An arginine stands out on this target, offering a positive charge and several hydrogen-bond donors beside a stretch of hydrophobic side chains. The protein is a plasmid replication, integration and excision activator from Pseudonocardiales, possibly just one domain of it.

Target sequence: MPIIPTRFAAEFGEVFPFGAFVLGVEPSIEFQSDPAAPKRQERDRETNELVWVVRALDANEEAARFGAEFKVKVAAPQQPVPPPKIQGFPYAPVEFEGLTITPYANNRGRIAHSFRAKGLKAPGGSKASRSANSEQKSAA

The starting design was a 77-residue minibinder with three helices: NSKEEYERRLKEMEKIEKEILEILGNKPDSPEVRKRRKELFKKYKELADFFYYYDNGDFSDLYSLPMTLKIYKPFIR

The two are predicted to dock like this:
């Protein structure tokens, strides 16, 4: 039986140097053995905040050959709102703040990773728009 | 090239992944453990390169290779 290490912090930019896209956001629903029981959204054990699942796509082209979808759980009092979408593309670029990772062996015996984050933000330069550079004569 | 090589590499991958999980989860930090981690991740990278260049495969179940390498790169430098 493989032994599952404890959850550890990770830097988003180190794990996802090309970034990620949000595919969708949904409530994380607790497993219930009784199908008649009301559905209950998971709550974070430390903060008691509601937990949301963010479906995401790794933007690294090398990952695309392997099917690059992953999920990130986020504890937040309200459903996280993804950053703005890229014009002409159906998904929003995203970075995950306070990323933590838990490795495990999945039901096929393969290594897998469970991700949690404290939040989402627009990539890198979302704060680059500082003073009233109306018209934004210089873009990045 | 061959289906036999591909399947051999899959089995090697599974073996290495079990060892990675074991070393990540159970072993105290020591020079010996750090050296073993380096060796395992070097072999794992070679497997990822093999599968990346292997043509015409369905690799949807293999995202764990590039993902695992990215996750642990900072810890193995």
């Amino acid at each position: 039986m493989p032994i599952i290490p404890t959850r550890f912090a990770a830097e988003f930019g180190e794990v996802f140097p090309f970034g990620a896209f949000v595919l969708g956001v949904e409530p994380s629903i607790e497993f219930q053995s009784d199908p008649a029981a009301p559905k209950r959204q998971e709550r974070d054990r430390e903060t008691n905040e509601l937990v949301w699942v963010v479906r995401a796509l790794d933007a690294n082209e090398e990952a695309a050959r392997f099917g690059a979808e992953f999920k990130v759980k986020v504890a937040a009092p309200q459903q996280p709102v993804p950053p703005p979408k890229i014009q002409g593309f159906p998904y929003a670029p995203v970075e995950f703040e306070g990323l933590t990772i838990t490795p495990y062996a999945n039901n096929r015996g393969r290594i897998a990773h469970s991700f949690r984050a404290k939040g989402l933000k627009a990539p890198g330069g979302s704060k680059a728009s500082r003073s009233a550079n109306s018209e934004q004569k210089s873009a990045a | 090239n061959s289906k036999e090589e591909y399947e051999r590499r899959l089995k090697e991958m599974e073996k290495i992944e079990k060892e990675i999980l074991e070393i990540l989860g159970n072993k105290p930090d020591s020079p010996e453990v750090r050296k073993r981690r380096k060796e395992l991740f070097k072999k794992y990278k070679e497997l990822a390169d093999f599968f990346y260049y292997y043509d015409n495969g369905d690799f949807s179940d293999l995202y764990s290779l590039p993902m695992t390498l990215k996750i642990y790169k900072p810890f193995i430098r």

That arginine, Arg110, formed salt bridges with the binder's Glu17 and Asp61. The binder's third helix lay across the target's Phe8, Phe16, Phe66 and Phe115. Every structure and binding outcome here was computed, and none was measured. Each variant was compared with the parent sequence, the best design up to that point.

## Variant 1: G25L, M67L, K70N

Predicted affinity rose sharply with G25L, M67L and K70N, and this variant became the parent sequence. The binder's Lys70 had formed a salt bridge with the target's Asp58, whereas Asn70 rested against Val15 and hydrogen-bonded to its backbone. Leu67 covered the target's Phe16 and Phe115, as methionine had. Leu25 only grazed the target, though leucine generally stabilizes a helix better than glycine. Any of the three could have contributed.

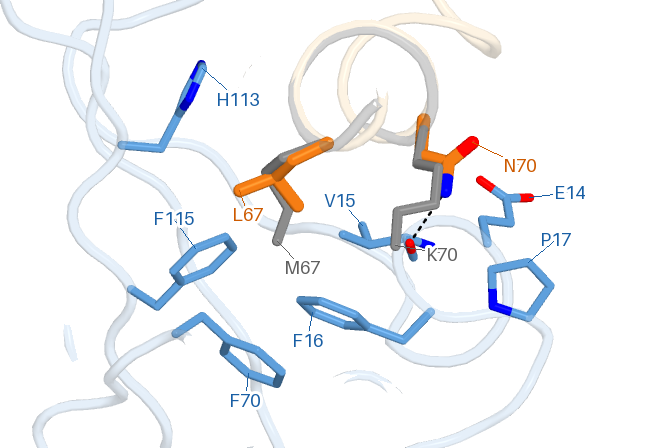
M67L and K70N near the target's Val15, Phe16 and Phe115, with old side chains gray, new ones orange and target residues blue. Here and below, any dashes link polar atoms that lie close in one sampled model; the text counts only contacts that most of the models share.

## Variant 2: L25M, Y52R, S60I

L25M, Y52R and S60I brought a large fall in predicted affinity. In the binder's second helix, Tyr52 had lain against the target's Glu62, Arg65 and Phe66. Arginine made a salt bridge with Glu62 but left the other two, perhaps a poor trade for aromatic packing. Met25 reached the target's Pro103, and Ile60 had no lasting partner.

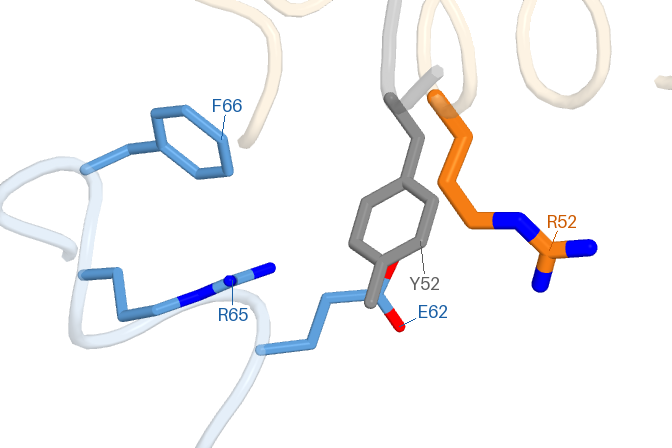
Y52R beside the target's Glu62, Arg65 and Phe66.

## Variant 3: E17F, F59P, Y63Q

With E17F, F59P and Y63Q, predicted affinity fell. Phe17, in the first helix, still packed against the target's Ile111 but could not reproduce glutamate's salt bridge to Arg110 or its backbone hydrogen bond. Pro59 and Gln63 barely reached the target's Phe66, which both aromatic predecessors had covered, and the hydrogen bond from Tyr63 to the target's Asp58 disappeared.

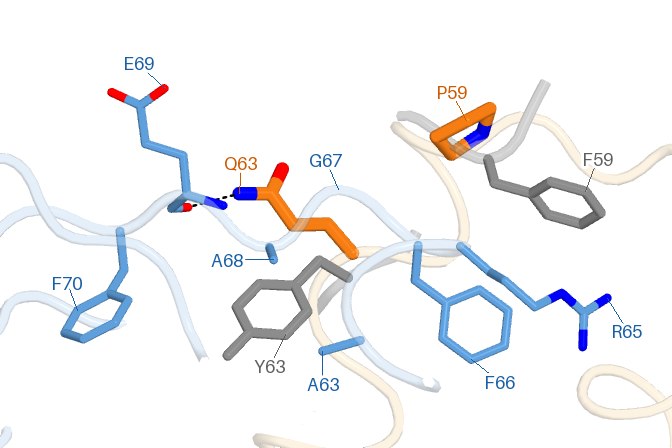
Y63Q and F59P around the target's Arg65, Phe66 and Glu69.

## Variant 4: E17D, L24I, L65I

The conservative replacements E17D, L24I and L65I lowered predicted affinity steeply. Asp17 kept the salt bridge and backbone hydrogen bond but no longer packed against the target's Ile111. Ile24 lost leucine's contact with the target's Ile4, and position 65 remained peripheral. These modest differences hardly explain the drop, although aspartate and isoleucine both suit helices less well than the residues they replaced.

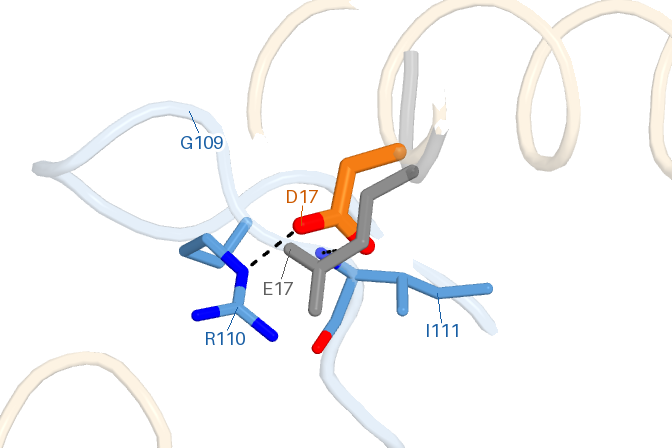
E17D next to the target's Arg110 and Ile111.

## Variant 5: E17Q, L21K, F51L

Predicted affinity dropped heavily after E17Q, L21K and F51L, and the binder could not be placed reliably. In the parent sequence, Glu17 paired with the target's Arg110, Leu21 nestled among Pro103, Tyr104, Ala105 and Ile111, and Phe51 touched Phe66. Removing a useful negative charge while putting lysine into a hydrophobic patch was a plausible cause.

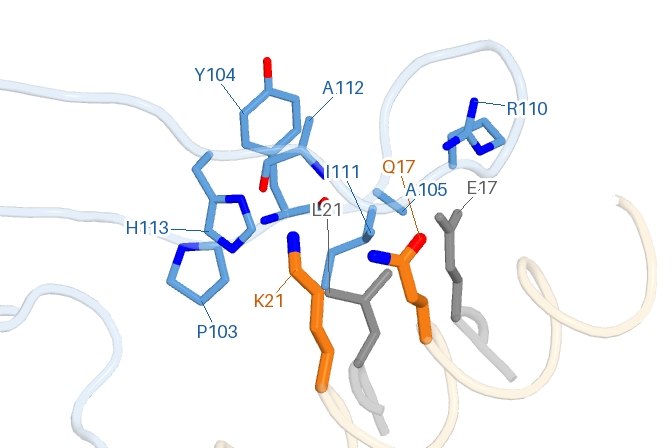
L21K and E17Q overlaid on the parent's pose, near the target's Pro103, Arg110 and Ile111.

## Variant 6: L21M, L25W, S60E

L21M, L25W and S60E left predicted affinity about level, so the parent sequence stayed. Met21 kept the target's Ala105 and Ile111 but gave up Pro103 and Tyr104, which the much larger Trp25 now covered. One hydrophobic side chain may have compensated for the other. Glu60, in a loop, made no steady contact.

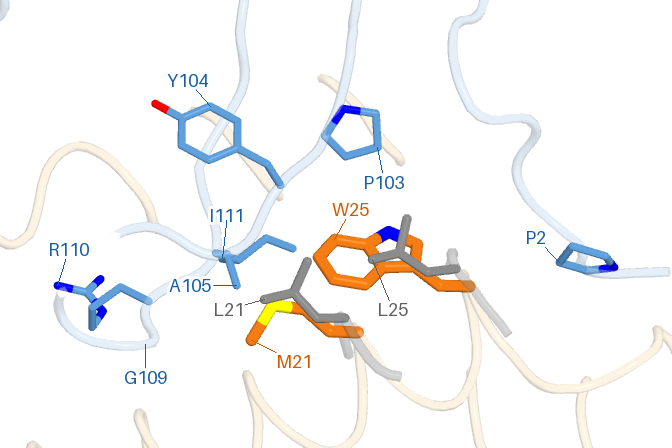
L21M and L25W along the target's Pro103, Tyr104, Ala105 and Ile111.

## Variant 7: P28E, F59P, S64Q

A decline in predicted affinity followed P28E, F59P and S64Q. The binder's Ser64 had hydrogen-bonded to the target's Arg110, while the longer glutamine bonded to His113 instead. Pro59 again offered little to the target's Arg65 and Phe66, and Glu28 lost proline's faint contact with Met1. Moving prolines may also have disturbed the binder's loops.

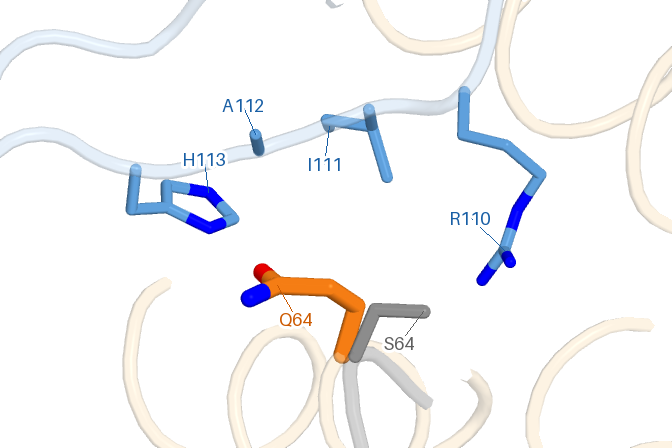
S64Q near the target's Arg110 and His113.

## Variant 8: L21I, Y52T, L62W

Combining L21I, Y52T and L62W made predicted affinity fall a long way. Ile21 lost the target's Pro103 and Tyr104, this time without a tryptophan at 25 to cover them. The short Thr52 made no steady contact, and Trp62 left the target's Phe66, where leucine had packed. The binder's Phe51 and Pro66 also lost that ring, suggesting that the cluster around it had loosened.

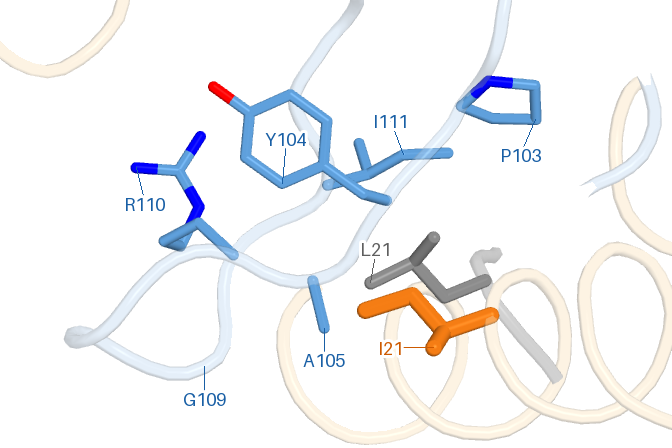
L21I among the target's Pro103, Tyr104, Ala105 and Ile111.

## Variant 9: K11A, L24H, D29E

Predicted affinity rose with K11A, L24H and D29E, and all three were carried forward into the new parent sequence. Leu24 had simply leaned on the target's Ile4. His24 hydrogen-bonded to the backbone of Pro5 and Thr6 and packed against Thr6, Phe8 and Pro103. A small polar ring seems suited to this mix of exposed backbone and hydrophobic surface, though it was not tested alone. Glu29 touched the target's Ile4 where aspartate had touched Ile3, and position 11 stayed outside the interface.

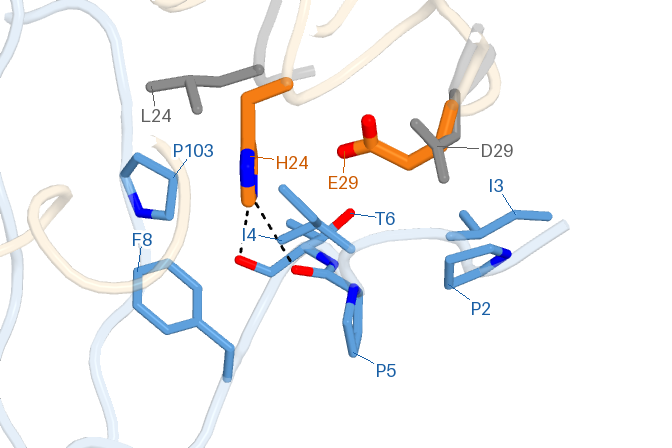
L24H and D29E by the target's Ile4, Pro5, Thr6, Phe8 and Pro103.

## Variant 10: L10E, K15A, E17F

L10E, K15A and E17F cut predicted affinity severely, leaving no trustworthy model of the complex. The binder's Leu10 and Lys15 had made no steady target contacts, so the loss of Glu17's polar bonds to the target's Arg110 and Ile111 was the clearest suspect. An effect on the binder's own fold was also possible.

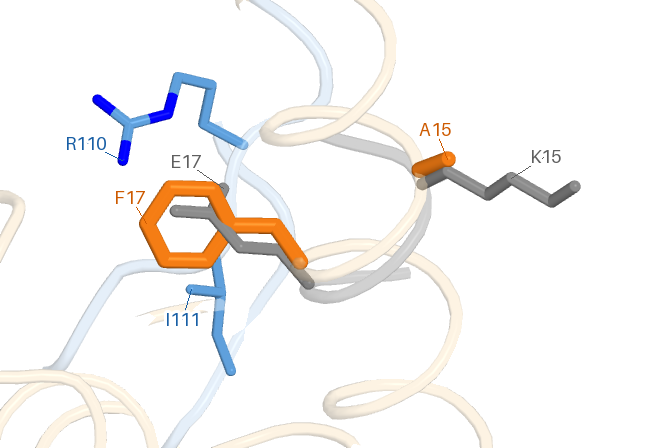
E17F and K15A superimposed on the parent's pose, with the target's Arg110 and Ile111.

## Variant 11: E17F, F59P, L67I

For E17F, F59P and L67I, predicted affinity plunged and the binding position was uncertain. Glu17 and Phe59 had both contacted the target's Arg110 in this parent sequence, so the arginine may have lost charge pairing and packing together. Isoleucine also changed the side-chain shape where Leu67 had met the target's Phe16 and Phe115.

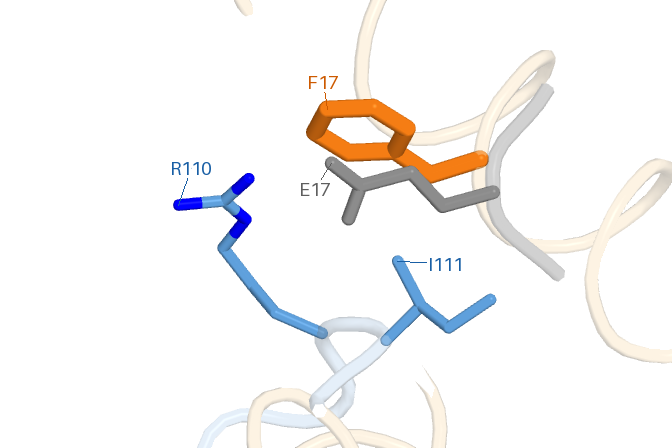
E17F laid onto the parent's pose beside the target's Arg110 and Ile111.

## Variant 12: Y63F, S64A, F75I

Y63F, S64A and F75I produced a steep fall in predicted affinity, and the binder shifted. The first two replacements each removed a hydroxyl from the third helix, and with them went the hydrogen bonds to the target's Asp58 and Arg110. Phe63 retained only the target's Phe66, while Ile75 lost the contact with Phe8. Those hydroxyls may have helped hold the helix in position.

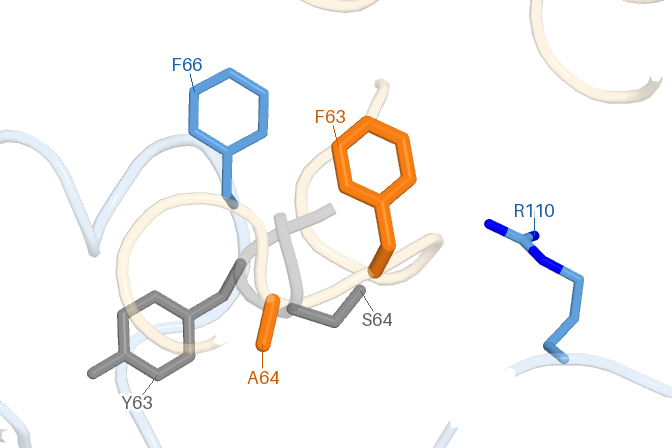
Y63F and S64A with the target's Phe66 and Arg110, the old binder overlaid on the new pose.

## Variant 13: R37Y, F59L, F75H

Predicted affinity was far lower with R37Y, F59L and F75H. Leu59 packed against the target's Phe66 instead of Arg110, and the binder's nearby Asp61 lost its salt bridge to that arginine. His75 still met the target's Phe8, though with a more polar ring, and Tyr37 only brushed Ile4, as arginine had. Weaker support around Arg110 may account for part of the loss.

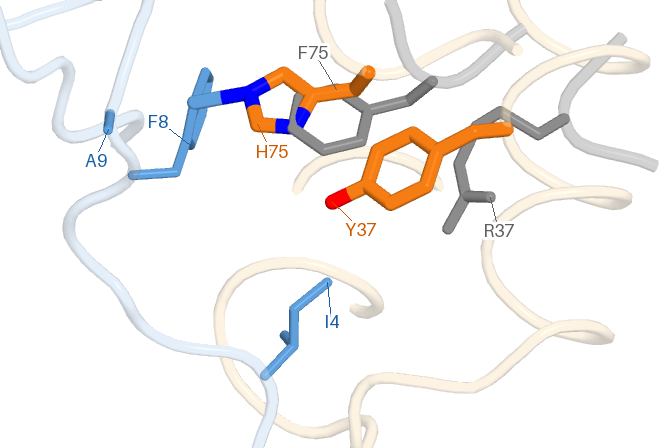
F75H and R37Y near the target's Ile4, Phe8 and Ala9.

## Variant 14: R37N, L65V, R77I

R37N, L65V and R77I also sent predicted affinity sharply down. Isoleucine at the binder's C-terminus could not replace Arg77's salt bridge to the target's Glu14. Positions 37 and 65 had barely contacted the target, but Asp61 switched from the target's Arg110 to Arg108, and Tyr52 left Phe66. Both replacements may have acted indirectly, through the binder's helices.

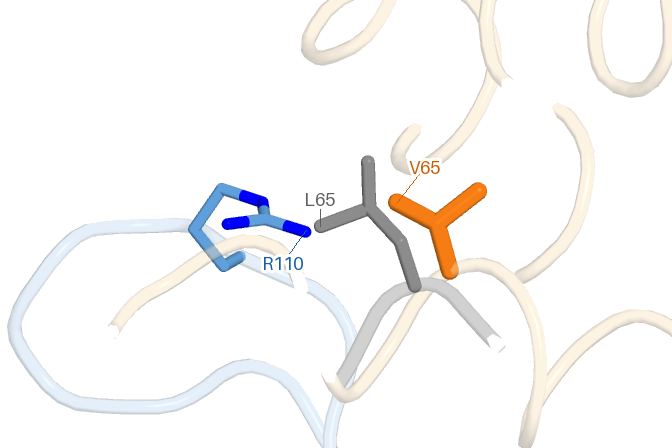
L65V beside the target's Arg110.

## Variant 15: H24W, L62W, N70H

A large drop in predicted affinity came with H24W, L62W and N70H. Trp24 touched only the target's Ile4, giving up histidine's packing and backbone hydrogen bonds. His70 packed against the target's Val15 and Pro17 but lacked asparagine's backbone bond, while Trp62 stayed on Phe66. Added bulk apparently did not make up for the lost hydrogen bonds.

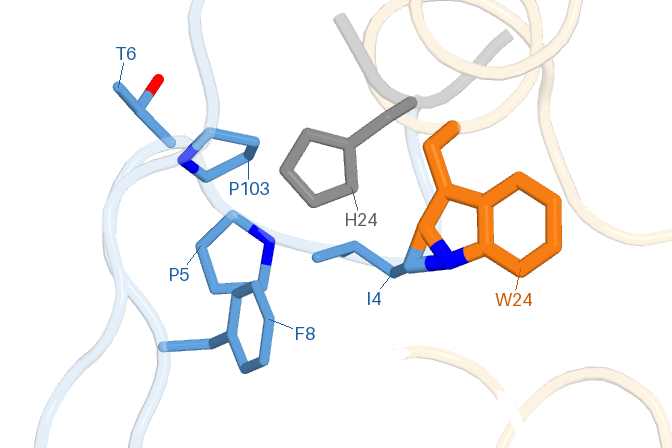
H24W near the target's Ile4, Pro5, Thr6 and Phe8.

## Variant 16: L65F, I71Q, Y72F

After L65F, I71Q and Y72F, predicted affinity fell greatly and the binder settled differently. Ile71 had sat among the target's Phe8, Ile101, His113 and Phe115. The polar Gln71 lay instead by Val15 and Phe16, hydrogen-bonding to Asp58. Phe72 lost tyrosine's bond to the target's His113. Phe65 gained packing from Pro103 and Ile111 through His113, evidently not enough to offset the other changes.

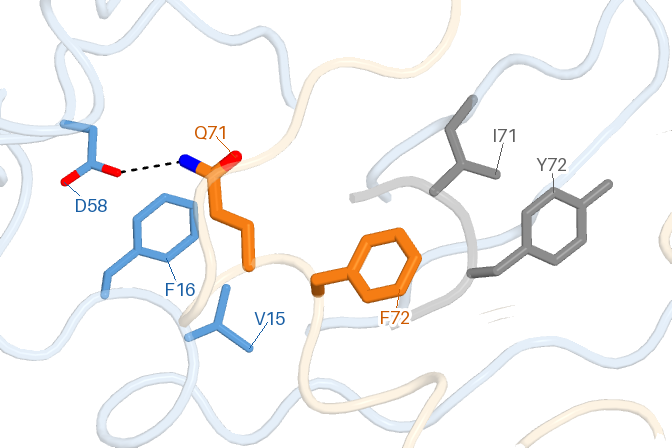
I71Q and Y72F with the target's Val15, Phe16 and Asp58, the old binder superimposed on the new pose.

## What the predictions favor

The best design was variant 9, carrying K11A, L24H, G25L, D29E, M67L and K70N. Its predicted affinity was far above that of the start, and its interface was confidently modelled.

Final sequence: NSKEEYERRLAEMEKIEKEILEIHLNKPESPEVRKRRKELFKKYKELADFFYYYDNGDFSDLYSLPLTLNIYKPFIR

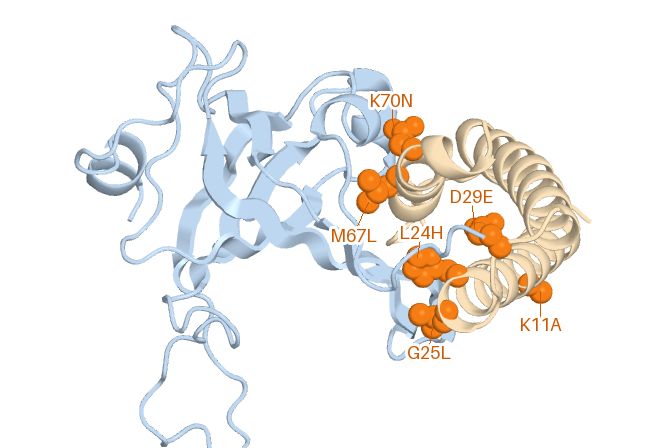
The final complex, with the target pale blue, the binder pale orange and side chains that differ from the start shown as orange spheres.

Because replacements came in groups, the preferences at single positions are inferences. Around the target's Arg110, the predictions favor a binder with Glu17, Asp61, Ser64 and Phe59, supplying negative charge, a hydroxyl and a ring. They favor hydrophobic side chains on the neighboring patches: Leu21 against the target's Pro103 and Ile111, Leu67, Ile71 and Phe75 across its Phe8, Phe16 and Phe115, and Tyr52, Leu62 and Tyr63 around its Phe66.

The favored polar groups each have a specific partner. The binder's His24 and Asn70 bond to target backbone, Tyr63 and Tyr72 offer hydroxyls to the target's Asp58 and His113, and Arg77 pairs with its Glu14. The predictions argue against removing the charge at binder position 17, putting polar residues at 21 or 71, placing proline at 59, or trading these hydrogen bonds for hydrophobic bulk.